User: The target is a LisH domain-containing protein from Tritrichomonadida.

Target sequence: MEFLTGFIQSTQQSVVDGAQELAEEKNIKQKIFNEAQEYAQLIANHIKNPDSKPPPEFPPLPLDTDNDLIEYYFVLDFLESIGLKFSPTIFRYETQRTNEFVDRAFIRDSLNLRSYDKTPLLVQLIEEIRKSQEK

Starting minibinder: MSYKEELKEITKNVIIPQLESQLEEQIEGFIEAKRKGELSEEDEKEALRKMRFIAFIILILQNAVKQ

Computed backbone of the complex, before any changes:
């Protein structure tokens, strides 16, 4: 019974540790989504009514590597491509990069994607992945 | 299918799930780093800001695919 008692105690502690980690993750996740929604509402209200409370300022999103820039430009291009009028502006506010525009020449040179037509960059990338998988 | 419809399918089935997975990985790494005492107060603020940004993108994209 001694080894079985030890096994039961070890299993019970592992379950408690796992439950504590899930609770912490859920709490942080809930906080993050609430803050994101609050900030999005402040931006939207300020765009519609400039007399309303302006969104808080904070440091720009760091774009330290070429991959960071590629990801940033892909998201920005995507938001513009799906036809949402305010989402590109809201995205620029959240990243504190209000003068940023998609640099298609940089993407063309970095990923060998087309810059000469309006096909969204993400669609082009998926087309290239599909081609390589069909080999 | 149109580019708009293709983008909605990709967003729903690929992008949002990948962003949710990335967010969970970052939350897990954040919890671990806090437990080890490896985060300064500024590192904690920056990590939370990056995680909030991912959540913000998920919210925008979820709304976009409903339209």

Model: All structures and binding effects discussed here are computed, not measured.

User: What do L7S and Q22R do to the binder?

Model: They are predicted to strengthen binding greatly, making this design the current lead. L7 touches target F78, I82, P120 and V123; serine keeps only F78, while binder K8 gains F78 and I82. Q22 has no lasting contact, but R22 forms a salt bridge with target E71. That charge pairing may help, though neither substitution is tested alone.

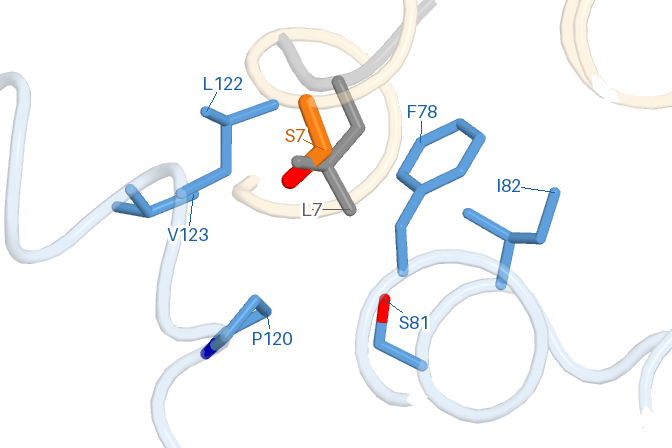
L7S near target F78, I82, P120 and V123, with the old side chain gray, the new one orange and target residues blue. Only one of the repeated predictions is pictured each time, with dashes for its possible hydrogen bonds; the text goes by what most predictions agree on, which may be fewer bonds.

User: What about I57M with I60L?

Model: This design comes out ahead in the prediction and becomes the current lead. In the binder's second helix, position 57 trades target V75 for E71, and position 60 trades target L79 and S87 for I90. Both keep target F91, so the reshaped hydrophobic side chains may fit around that ring better.

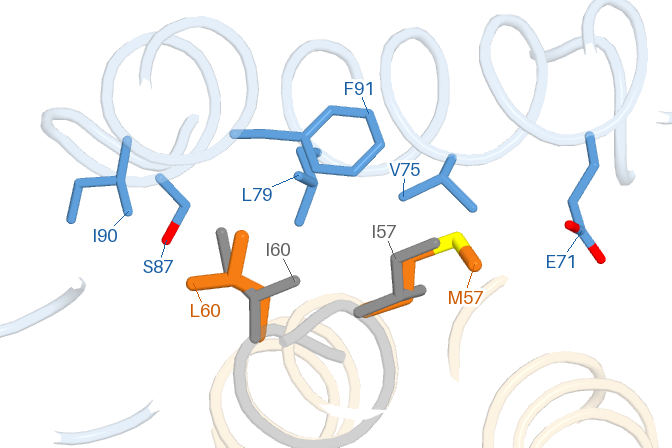
I57M and I60L with target E71, V75, I90 and F91.

User: And R52Q with I58V?

Model: Predicted binding weakens, so neither is kept. R52 lies against target E35, A36 and F58 and forms a salt bridge with E94, whereas glutamine only hydrogen-bonds to E35. Binder position 58 touches target F33 either way. Losing a positive charge among glutamates is the likelier cost.

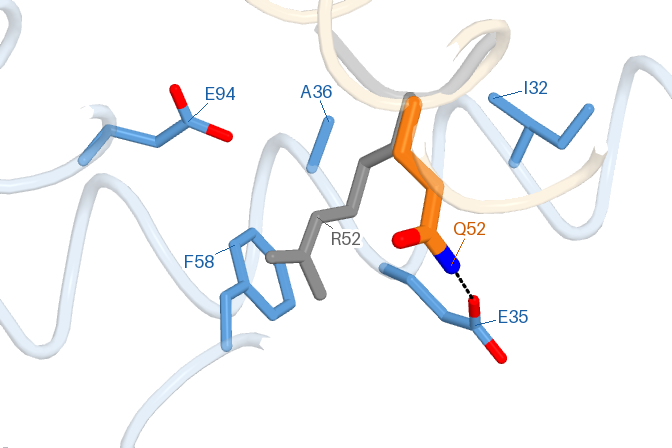
R52Q with target E35, A36, F58 and E94.

User: How do R49V and M51D fare?

Model: They fall behind the current lead in the prediction. R49 hydrogen-bonds to the backbone of target P59 and E94, which valine's side chain cannot do; it merely grazes target L61. D51 still meets target I32, but puts a charge where methionine offers a hydrophobic surface. Either change could hurt.

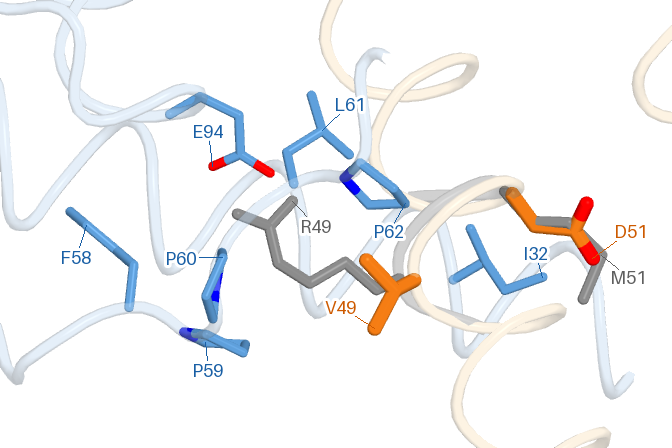
R49V and M51D with target I32, P59, L61 and E94.

User: What happens with E6L and F53H?

Model: The pair is predicted to strengthen binding and gives the new current lead. L6 gives up glutamate's salt bridge with target R130 and only brushes I126 and R130. H53 loses phenylalanine's contact with target T95, keeps L61 and F91, and adds a hydrogen bond to E94. Binder R52 switches its salt bridge from target E94 to E35. A polar ring plausibly suits this mixed surface, though the credit cannot be separated.

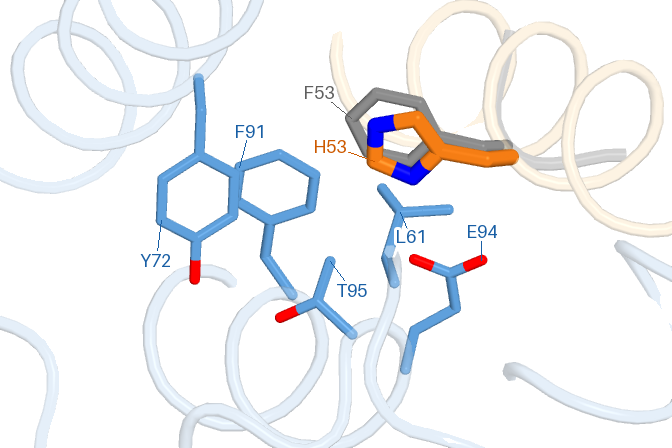
F53H with target L61, F91, E94 and T95.

User: What about F56W and M57F?

Model: This design comes out far behind in the prediction, with no reliable bound arrangement. In the current lead, F56 nestles among target A36, Y39, A40, I43, I90, F91 and E94, while M57 meets E71 and F91. The bulkier replacements may overcrowd this region.

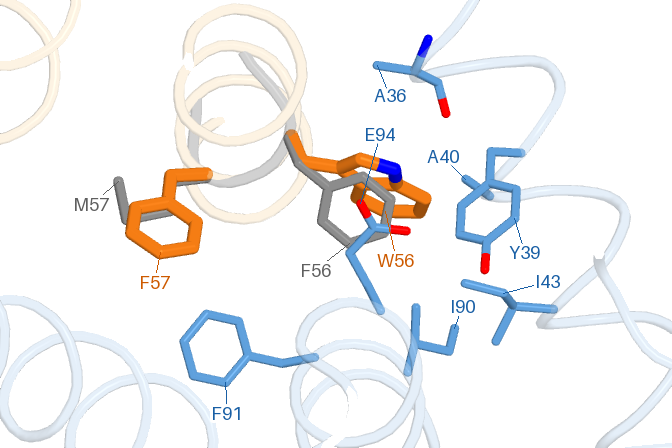
F56W and M57F with target A36, Y39, A40, I90 and F91.

User: And E28N with A64Y?

Model: They are predicted to weaken binding and are dropped. N28 removes a negative charge near target E25, and Y64 adds target I82 to alanine's contact with F78. Both sound helpful, but binder Y3, K4 and S7 lose contacts with target V123, I82 and F78 respectively. Tyrosine may be displacing the first helix.

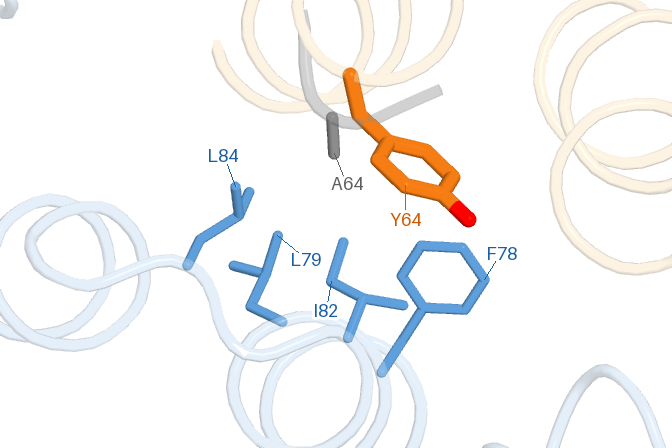
A64Y with target F78 and I82.

User: What do I31A and L61F change?

Model: The prediction is about level, so the current lead stays. Alanine retains little of I31's packing against target E24, E25 and I28, while F61 meets target V75 and F78 as leucine does. Both may be tolerated, or their effects may cancel.

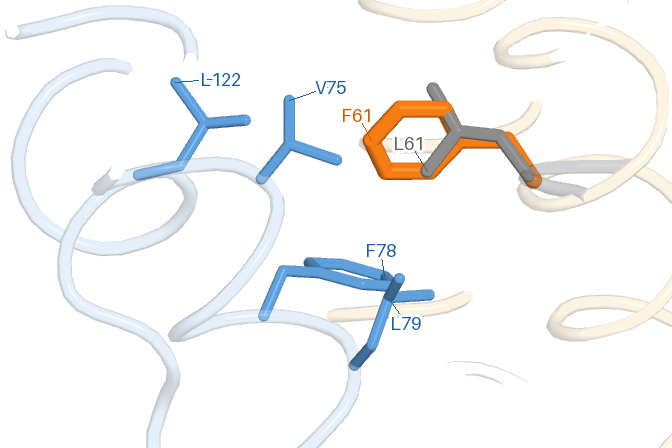
L61F with target V75 and F78.

User: How about I58T and V65T?

Model: Predicted binding is essentially unchanged, and neither is adopted. T58 keeps isoleucine's contact with target F33, and T65 rests against target F78, which valine only skims. Threonine's branched shape may be an adequate substitute at both sites.

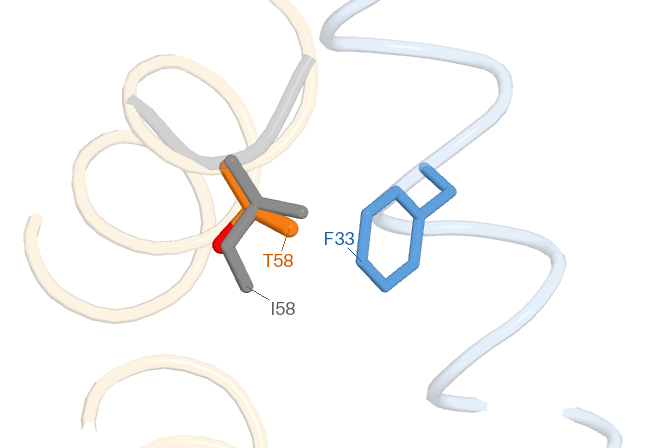
I58T with target F33.

User: What follows from S7E and L61Q?

Model: This design comes out ahead in the prediction and takes over as the current lead. E7 keeps serine's contact with target F78, reaches P120 and hydrogen-bonds to S81, despite the like charge of D77 nearby. Q61 preserves leucine's contacts with target V75 and F78. The new hydrogen bond may contribute, although several contacts elsewhere disappear.

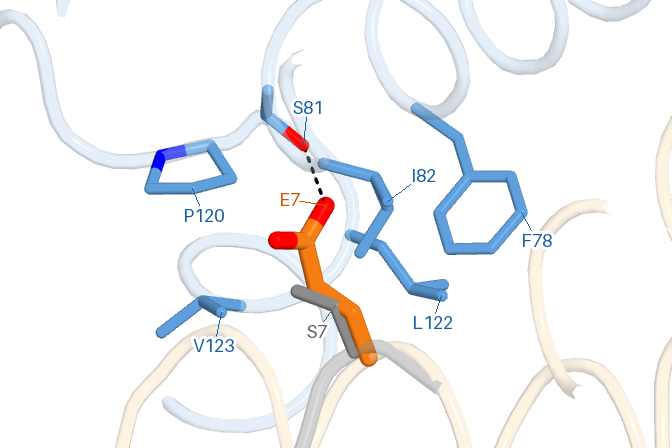
S7E with target F78, S81 and P120.

User: And E7R with A55I?

Model: Predicted binding weakens sharply, leaving no dependable pose. Arginine might be expected to suit target D77, but could disrupt E7's fit against F78, S81 and P120. Isoleucine adds bulk where binder A55 sits against target F33. Which matters more is unresolved.

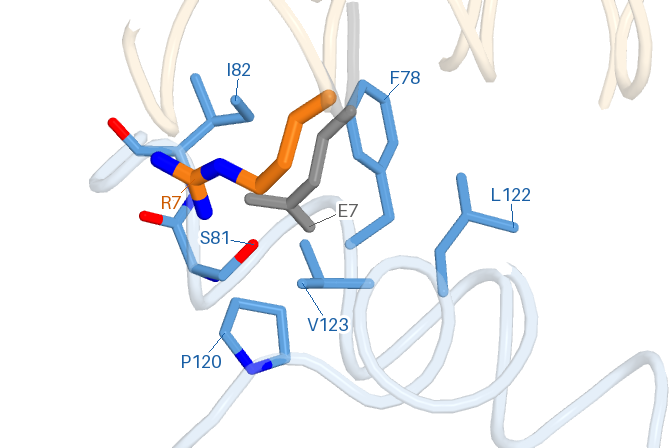
E7R, overlaid on the earlier design's pose, with target F78, S81 and P120.

User: What about Y3M and E28P?

Model: They land far behind the current lead in the prediction. Y3 rests on target T119, P120 and V123, while methionine just grazes V123. P28 removes the like charge near target E25, but proline tends to distort helices, and neighboring binder I27 loses target I32.

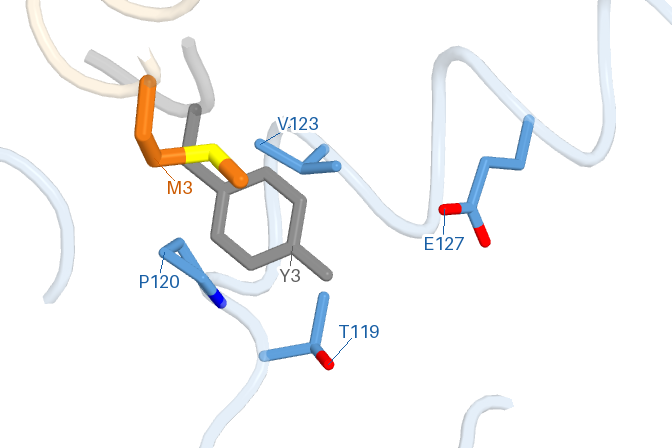
Y3M with target T119, P120 and V123.

User: How do R52G and F56H do?

Model: The pair is predicted to weaken binding greatly, and no convincing complex emerges. Glycine removes R52's salt bridge with target E35 and may loosen the helix. Histidine brings a smaller, polar ring to F56's largely hydrophobic site around target A40, I90 and F91.

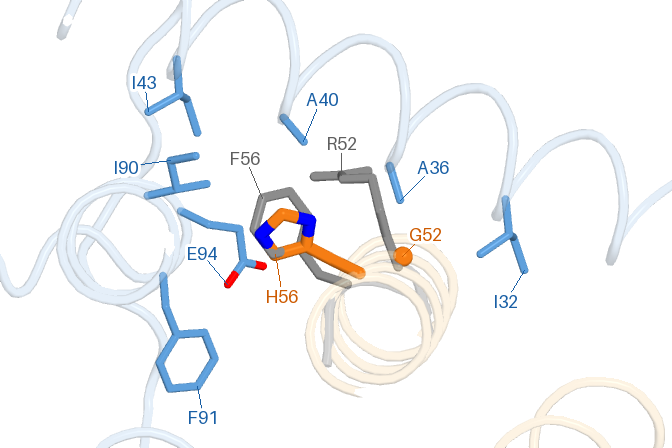
R52G and F56H, overlaid on the earlier design's pose, with target A36, A40, I90, F91 and E94.

User: And F56L with A64L?

Model: This design also comes out far behind in the prediction, without a trustworthy pose. Leucine may underfill F56's site, while L64 may crowd target F78, which alanine already touches. Every replacement of F56 accompanies a large predicted loss, though always alongside another substitution.

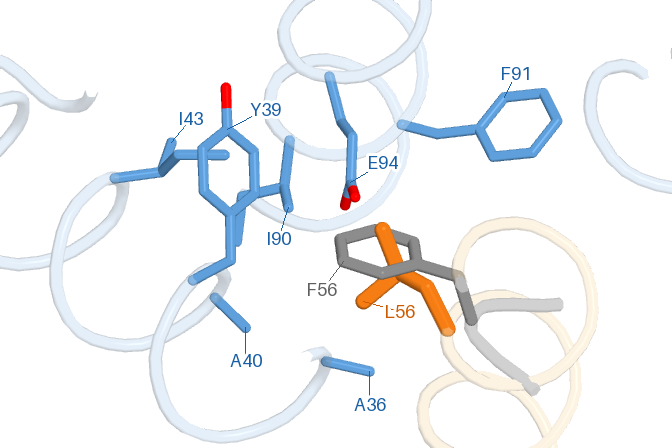
F56L with target A36, Y39, A40, I90 and F91.

User: What happens when Y3M comes with L19G?

Model: The prediction barely moves, and the current lead stands. M3 keeps target V123 but loses T119 and P120, and G19 gives up leucine's faint contact with target E71. Since Y3M is tolerated here, proline is the likelier cause of the predicted loss with Y3M and E28P.

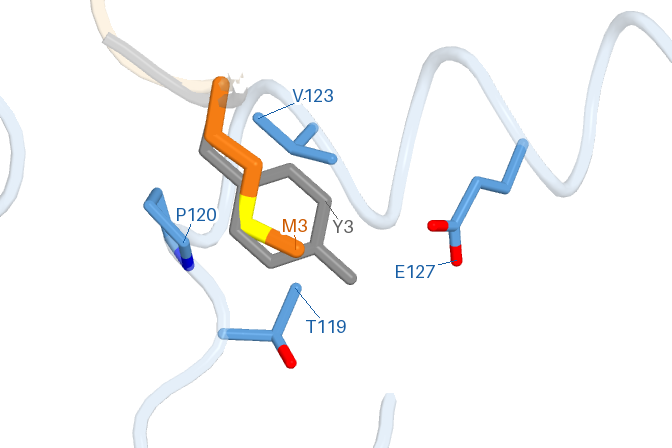
Y3M with target T119, P120 and V123.

User: What about L19D and Q61N?

Model: They are predicted to weaken binding severely, and the pose becomes uncertain. Aspartate puts a negative charge where L19 brushes target E71, inviting repulsion that glycine would avoid. Asparagine may be too short to reach target V75 and F78 as leucine, phenylalanine and glutamine do.

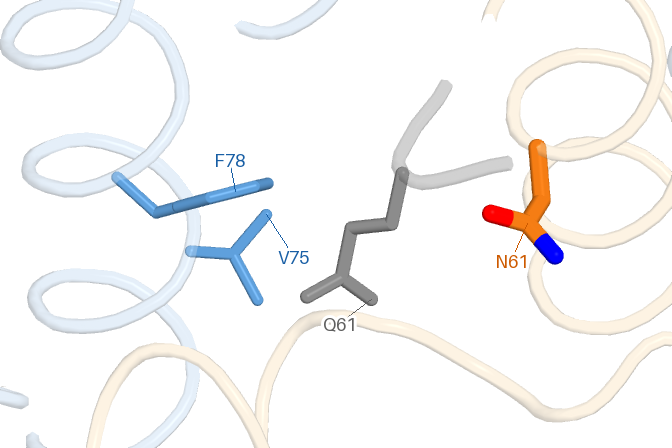
Q61N, overlaid on the earlier design's pose, with target V75 and F78.

User: Which design is best overall?

Model: The one reached with S7E and L61Q, which comes out far ahead of the start in the prediction and has a confidently modelled interface. Relative to the start, it carries E6L, L7E, Q22R, F53H, I57M, I60L and L61Q.

Its sequence: MSYKELEKEITKNVIIPQLESRLEEQIEGFIEAKRKGELSEEDEKEALRKMRHIAFMILLQQNAVKQ

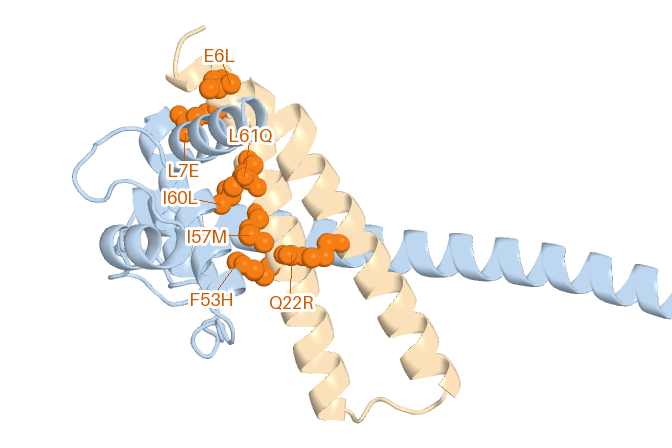
The final complex, with the target pale blue, the binder pale orange and side chains that differ from the start as orange spheres.

User: What does this target want from a binder?

Model: With the caution that all substitutions come in pairs, the predictions favor a hydrophobic core on the binder's second helix. Phenylalanine at 56 fits among target A36, Y39, A40, I90 and F91, supported by M57 and L60 around F91. Binder L23, A55 and L59 cover target F33. Alanine appears to suit positions 55 and 64, while 61 accepts leucine, phenylalanine or glutamine against target V75 and F78.

Around that core, they favor polar side chains with specific partners: binder R22 with target E71, R52 with E35, H53 with E94, E7 with S81, and R49 with the backbone of P59. Binder positions 3, 31, 58 and 65 seem more forgiving.

The predictions argue against replacing F56, adding bulk at 55 or 64, removing the arginines at 49 and 52, or putting proline in the first helix. Aspartate at 19 or 51 and asparagine at 61 are also suspect.